# Fitting a Nanobody to a Gamma-Butyrobetaine Hydroxylase-Like Domain

A proline sits in a strand of the target, a gamma-butyrobetaine hydroxylase-like N-terminal domain-containing protein. The nanobody's site spans that strand, the following loop and a strand near the N-terminus.

Target sequence: MSDAPANIRALQSEQILELTWENQAAVRIPYKHLRGECPCASCRNEWTGELILDPSTIRPDLKLEGMEPIGNYAIRLGWNDGHSSGLYTWETLERLALPFRG

Starting nanobody: QVQLVESGGGLVQPGGSLRLSCAASGFTDPNIVYIEEGWFRQAPGQGLEAVAAIRVSDGITYYADSVKGRFTISRDNSKNTLYLQMNSLRAEDTAVYYCAADVLYRGPDLVLRRYWGQGTLVTVSS

Co-folded model of the target and the binder:
């Protein structure tokens, strides 16, 4: 089980989620990438695994309105487009962060 | 200024019980939200293990398989105090126990930060 980050910052003007694990450099994931990779049933077809979300509908002025840890394994992200059903495990966040590590 | 303070650790025989407490103080910003609180432990020479957690808003709990049925997490919201009731203790429960709190600061940015207590030693020995 991957550990939770020590600190998570939603940098609203930059549209970036910054995650800092213990003894590691901070990593930054763009909001558009997080929103586009939302794992919930509204964003992906549970039957086929295909992306339901049309990436062109992701609003350019995204903001996070909430972050809620779920147990010790995930966070739920709530967006200003009204979407708040995505649960991102720490493993998922580490995977999503890989393209953005220095 | 911001503190989590554990108490209740000690030496206990196998099969015995202990109750750990974790008191939170110094969280004075009116825009903070306690999201989740929990207990972790670290046995000598081992990594940190998540033991139990409680979501503050609705009281939903989570337990590691190794402690299910023996440990109970609870929170007194009026005292901002987290508890861990440990029953049927075993030698393998010997560890330093830490409480942790996930706190959301709601300002121009959102900041989710985990705070830790200093730890309290639990020794289960004949």
């Amino acid at each position: 089980m991957s550990d939770a980050p020590a600190n998570i910052r939603a940098l609203q003007s930059e549209q970036i989620l910054e995650l800092t694990w213990e003894n590691q450099a901070a990593v930054r994931i763009p909001y558009k990438h997080l929103r586009g990779e939302c794992p919930c049933a509204s964003c992906r077809n549970e039957w086929t695994g295909e992306l339901i979300l049309d990436p062109s509908t992701i609003r350019p002025d995204l903001k996070l309105e909430g972050m809620e840890p779920i147990g010790n394994y995930a966070i739920r992200l709530g967006w200003n487009d009204g979407h708040s059903s995505g649960l991102y495990t720490w493993e998922t966040l580490e995977r999503l962060a890989l393209p953005f590590r220095g | 200024q911001v503190q989590l303070v554990e108490s209740g650790g000690g030496l206990v025989q196998p099969g015995g019980s202990l109750r750990l407490s974790c008191a939170a103080s110094g969280f004075t910003d009116p825009n903070i939200v306690y999201i989740e609180e929990g207990w972790f432990r670290q046995a000598p020479g081992q990594g940190l293990e998540a033991v139990a957690a409680i979501r503050v808003s609705d009281g939903i709990t989570y337990y590691a398989d190794s402690v299910k049925g023996r440990f109970t997490i609870s929170r007194d919201n009026s005292k901002n105090t987290l508890y861990l009731q440990m029953n049927s203790l075993r030698a393998e429960d010997t560890a330093v126990y830490y409480c942790a709190a996930d706190v959301l600061y709601r300002g121009p940015d959102l900041v989710l930060r985990r705070y830790w207590g200093q730890g309290t030693l639990v020794t289960v020995s004949s």

Numbering is sequential along each chain, without an antibody scheme, so the proline is P69. All structures and binding effects are computed, and none has been checked by experiment.

## 1. D102→E + L110→G

Both swaps lie in the binder's CDR3 loop. D102 touches target P69, while L110 pairs its backbone with target A10 and contacts A10, L64 and E65.

The candidate is a far poorer predicted binder, so the starting design remains the current lead. No reliable pose emerges. Glycine may loosen the backbone pairing, but either swap could be responsible.

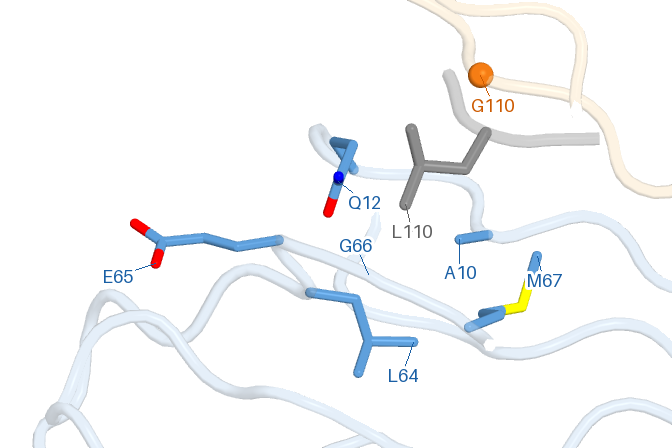
L110→G is overlaid on the earlier pose near target A10, L64 and E65, with the old side chain gray, the new residue orange and the target blue. Here and below, any dashes link polar atoms that lie close in one sampled model; the description keeps to bonds found in a majority of the models.

## 2. E36→N

In CDR1, E36 rests against target G71 and hydrogen-bonds to its backbone.

The swap gives a better predicted binder and is kept. N36 bonds to the backbone of target P69, and binder R114 picks up that of G71. An amide probably suits this stretch because, unlike a carboxylate, it can donate hydrogen bonds to backbone carbonyls.

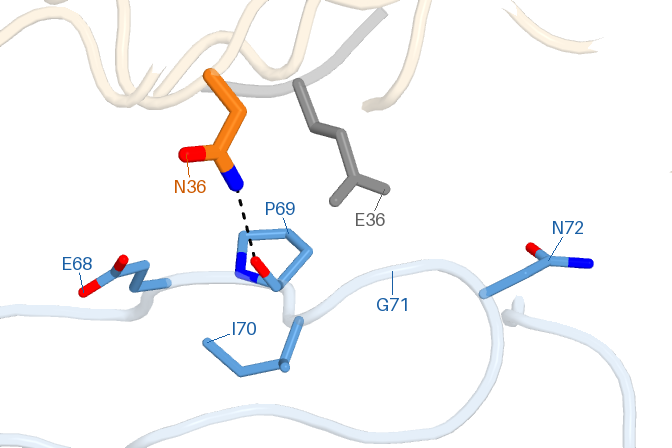
E36→N appears beside target P69, G71 and N72.

## 3. I35→L + L110→N

I35 in CDR1 touches target E68, and binder L110 lies against target A10, L64 and E65.

This pair makes a much poorer predicted binder, with no dependable pose. Asparagine may be too polar to replace leucine, although the altered branching at position 35 could also matter.

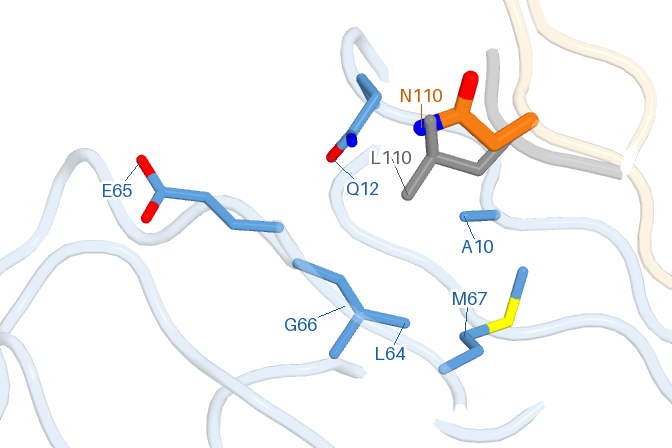
L110→N is shown with target A10, L64 and E65.

## 4. R55→Y + D102→L

R55 in CDR2 forms a salt bridge with target E68, close to the like-charged target R76. Binder D102 touches target P69.

The result is a far poorer predicted binder that cannot be placed with confidence. Losing the salt bridge is a plausible cause, but the swaps are not separated.

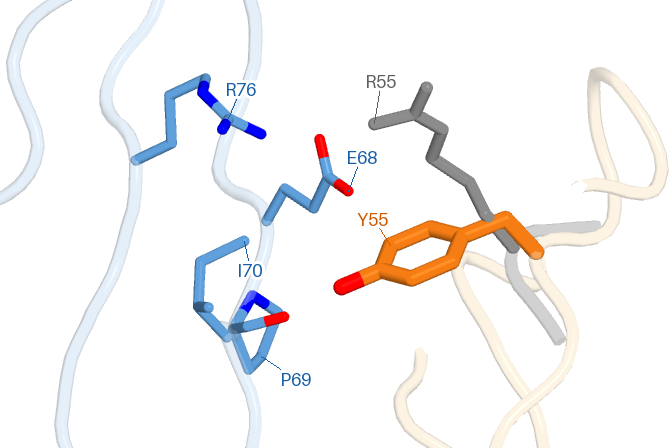
R55→Y is overlaid on the earlier pose near target E68 and R76.

## 5. D102→F + L104→V

Within CDR3, D102 meets target P69, and L104 only grazes target M67.

A better predicted binder results and becomes the current lead. The pose shifts: F102 reaches target A4, P69 and W90, while binder V104, Y34 and N36 also settle against P69. An aromatic ring likely suits this nonpolar patch better than a charge, though this candidate alone cannot divide the credit.

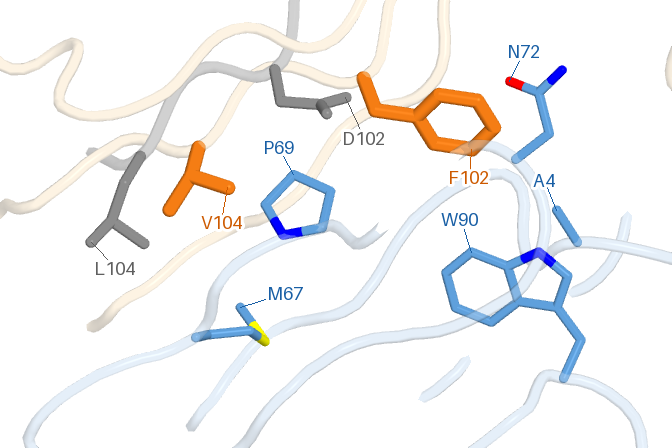
D102→F + L104→V is drawn among target A4, M67, P69 and W90.

## 6. V111→E + R113→T

Along CDR3, V111 leans on target R9, and R113 brushes target A6 and N7.

The candidate is a better predicted binder, and both swaps are carried forward. E111 and T113 each hydrogen-bond to target N7, while binder L112 gains contacts with N7 and M67. The added bonds may help, as may a more negative charge near R9.

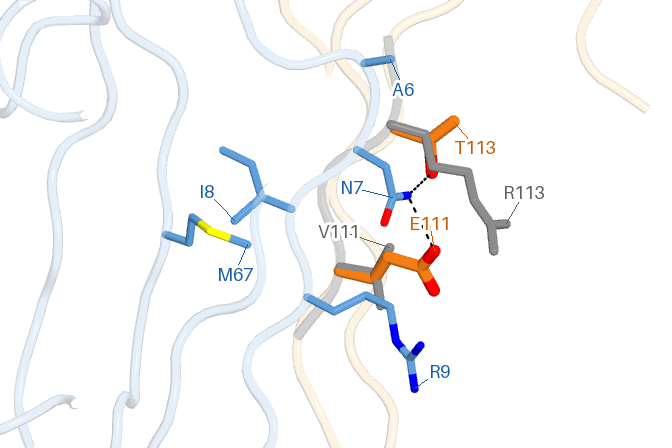
V111→E + R113→T lies alongside target A6, N7 and R9.

## 7. L110→F

Binder L110 pairs with the backbone of target A10 and now covers target L64 through M67.

Predicted binding is about the same, so leucine stays. F110 keeps the backbone bond and touches E65 through M67, but binder L112 loses target M67 and P69. The larger ring seems to fit without adding anything overall.

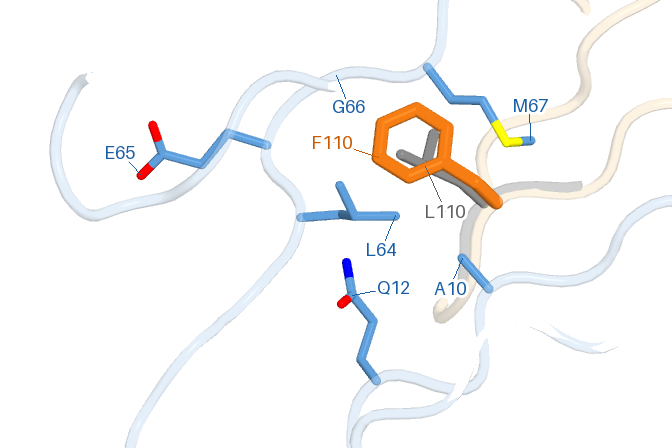
L110→F is shown against target A10 and L64 through M67.

## 8. L112→E

In CDR3, L112 hydrogen-bonds through its backbone to target N7 and I8, and its side chain rests on target M67 and P69.

Glutamate makes a far poorer predicted binder. Its backbone bonds survive, but both nonpolar contacts disappear, and binder R114 loses its bonds to target A4 and A6. Placing a charge against this greasy surface is probably costly.

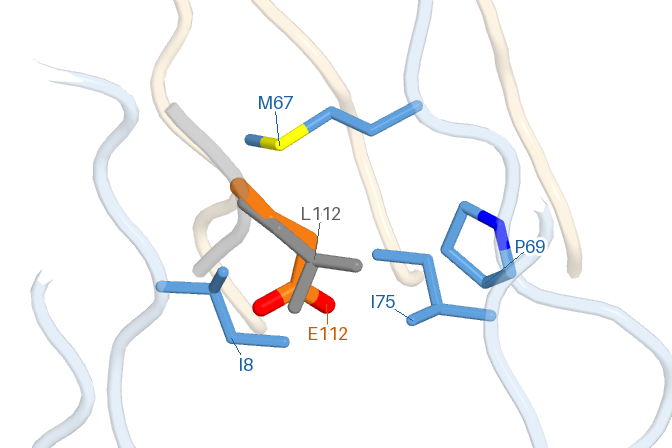
L112→E faces target I8, M67, P69 and I75.

## 9. L112→N

The same binder leucine, lying on target M67 and P69, gives way to a neutral amide.

This too is a much poorer predicted binder. N112 retains only the backbone pairing with target I8. Lost hydrophobic contact therefore seems damaging even without a charge.

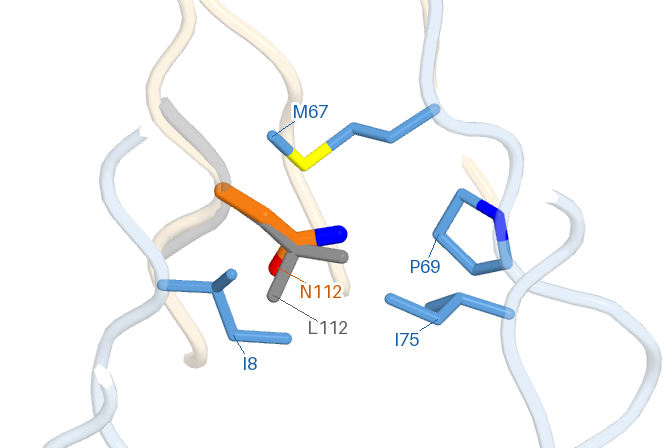
L112→N appears with target I8, M67 and P69.

## 10. L112→D

Aspartate replaces binder L112 over target M67 and P69.

The candidate is a far poorer predicted binder than the current lead and has no trustworthy pose. Aspartate branches much as leucine does, which suggests that shape cannot substitute for nonpolar character.

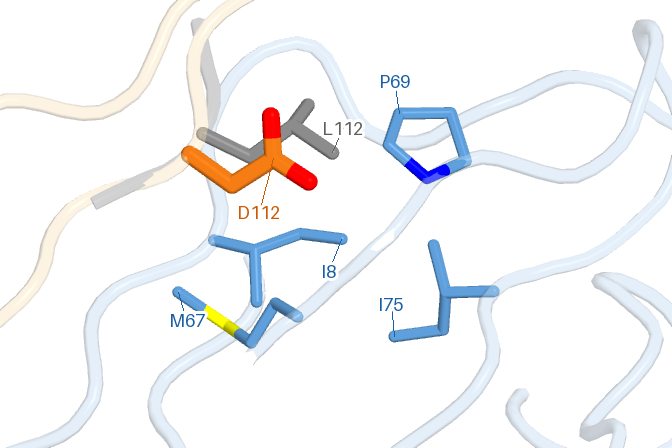
L112→D is drawn near target I8, M67 and P69.

## 11. V104→P

V104 in CDR3 sits against target P69.

Proline yields a comparable predicted binder, and valine is retained. P104 has no consistent target contact, while binder I35 reaches P69 and binder D109 forms a salt bridge with target R9. Valine's contact appears minor or replaceable.

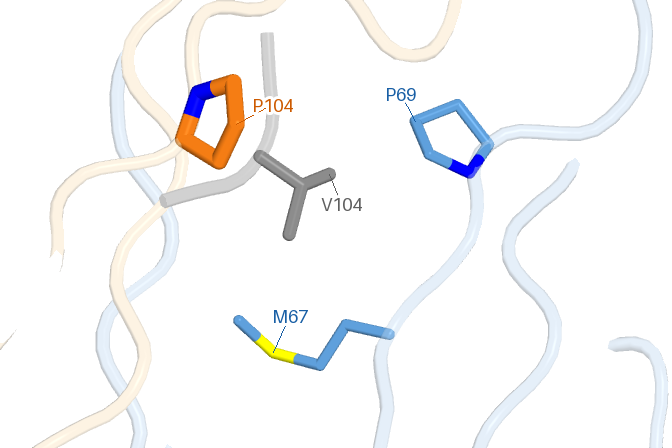
V104→P is shown beside target M67 and P69.

## 12. E111→V + T113→E

Binder E111 and T113 both hydrogen-bond to target N7, and E111 also touches target R9.

The prediction hardly moves, and the current lead stands. V111 contacts R9, and E113 keeps a bond to N7. Glutamate at 111 thus looks dispensable here. Candidate 6 may owe more to the bond from position 113 or to net charge, both preserved in this pair.

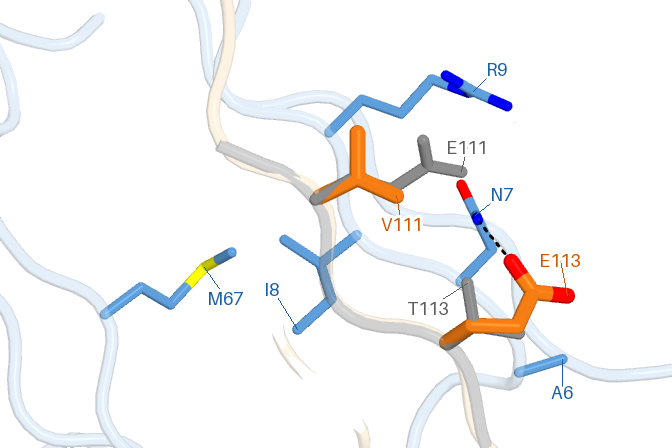
E111→V + T113→E appears alongside target N7 and R9.

## 13. A53→T

A53 in CDR2 lies against target G71.

Threonine gives a poorer predicted binder. It touches both G71 and N72, yet binder W39 and A52 lose their backbone hydrogen bonds to N72, and binder Y62 leaves target I70. The branched side chain probably crowds a closely fitted loop.

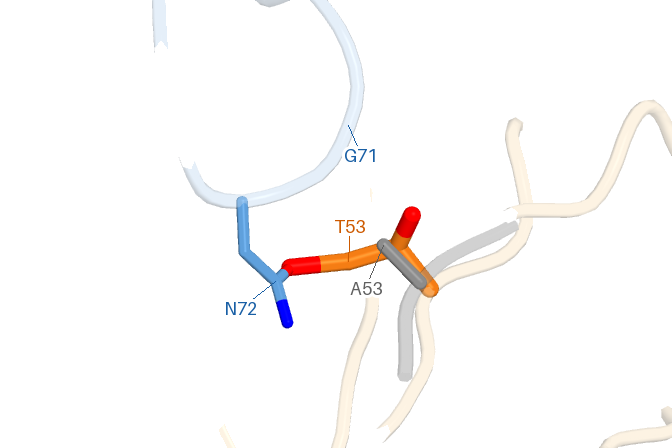
A53→T is drawn next to target G71 and N72.

## 14. F102→D

Binder F102, which touches target A4, P69 and W90, returns to its starting identity.

The reversion is a poorer predicted binder. The pose shifts, and D102 reaches only P69. Because V104 remains, this comparison isolates a benefit from phenylalanine, most likely its coverage of the nonpolar patch.

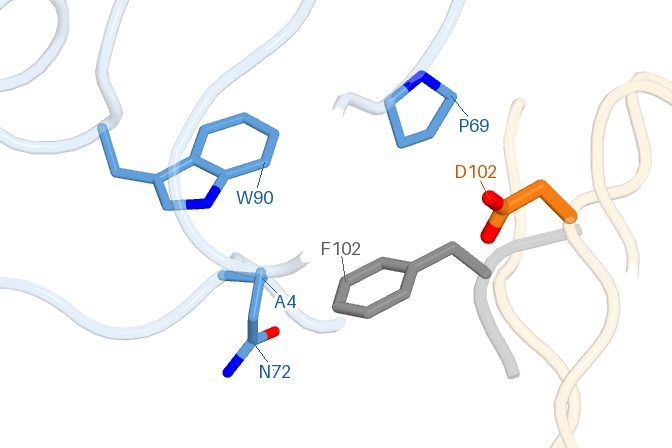
F102→D is shown among target A4, P69 and W90.

## 15. V104→F + L112→S

Both CDR3 residues contact target P69, and L112 also meets target M67.

Together the swaps produce a far poorer predicted binder, whose placement is uncertain. Small, polar serine fits the pattern at position 112, although added bulk at 104 may contribute.

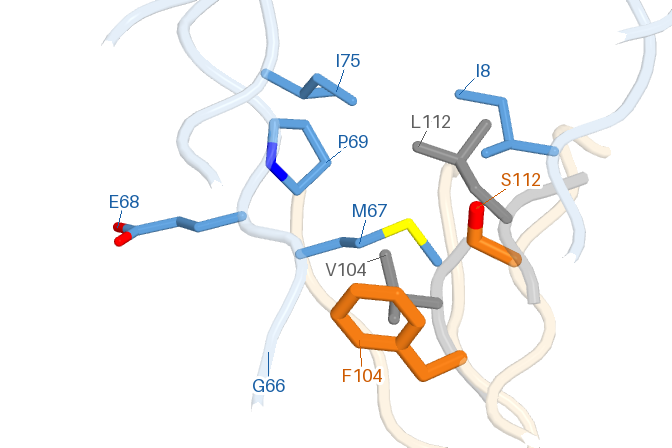
V104→F + L112→S appears near target I8, M67 and P69.

## 16. G38→D + L112→W

G38 in CDR1 lies just within reach of target N72, while binder L112 covers target M67 and P69.

The candidate is a poorer predicted binder, and neither swap is kept. W112 spreads across target I8, M67, E68, P69 and I75. D38 hydrogen-bonds to N72, but binder W39 and F40 lose their hold on that residue. Either enlargement may disturb the surrounding fit, so broader contact need not mean improvement.

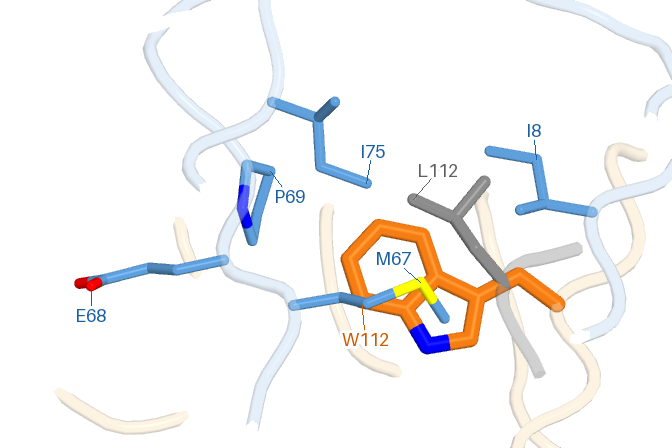
L112→W is shown with target I8, M67, E68, P69 and I75.

## What the target wants from a binder

Candidate 6 is the best design overall and a far better predicted binder than the start, with a confidently modeled interface. It carries E36→N + D102→F + L104→V + V111→E + R113→T.

Final nanobody: QVQLVESGGGLVQPGGSLRLSCAASGFTDPNIVYINEGWFRQAPGQGLEAVAAIRVSDGITYYADSVKGRFTISRDNSKNTLYLQMNSLRAEDTAVYYCAAFVVYRGPDLELTRYWGQGTLVTVSS

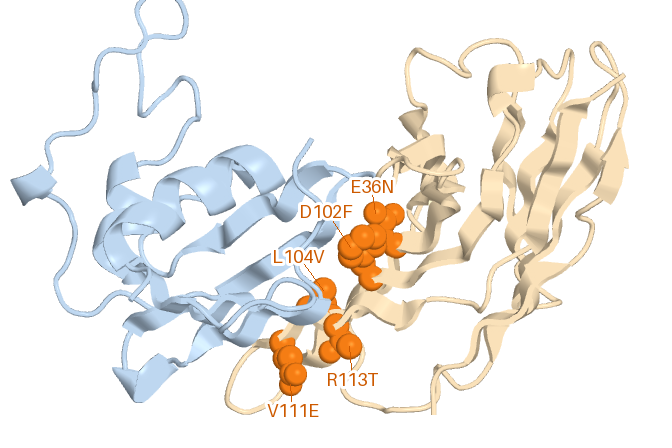
The final complex shows the target in pale blue and the binder in pale orange, with side chains changed from the start as orange spheres.

The predictions favor nonpolar cover around target P69: an aromatic ring at binder position 102, reaching target W90, and leucine at 112, reaching target M67. Binder position 110 accepts leucine or phenylalanine, and 104 accepts valine or proline. The backbones of binder L110, L112 and R114 pair with target A10, I8 and A6.

Around this core, the favored binder has an amide at 36, a hydrogen-bonding partner for target N7 at 113, and a small residue at 53. It also retains R55 opposite target E68, although that salt bridge is never tested alone.

The predictions argue most strongly against polar or charged side chains at binder position 112. They also disfavor aspartate at 102 and added bulk beside target G71 and N72. Glycine or asparagine at binder position 110 and tryptophan at 112 are suspect, but only on the evidence of paired swaps.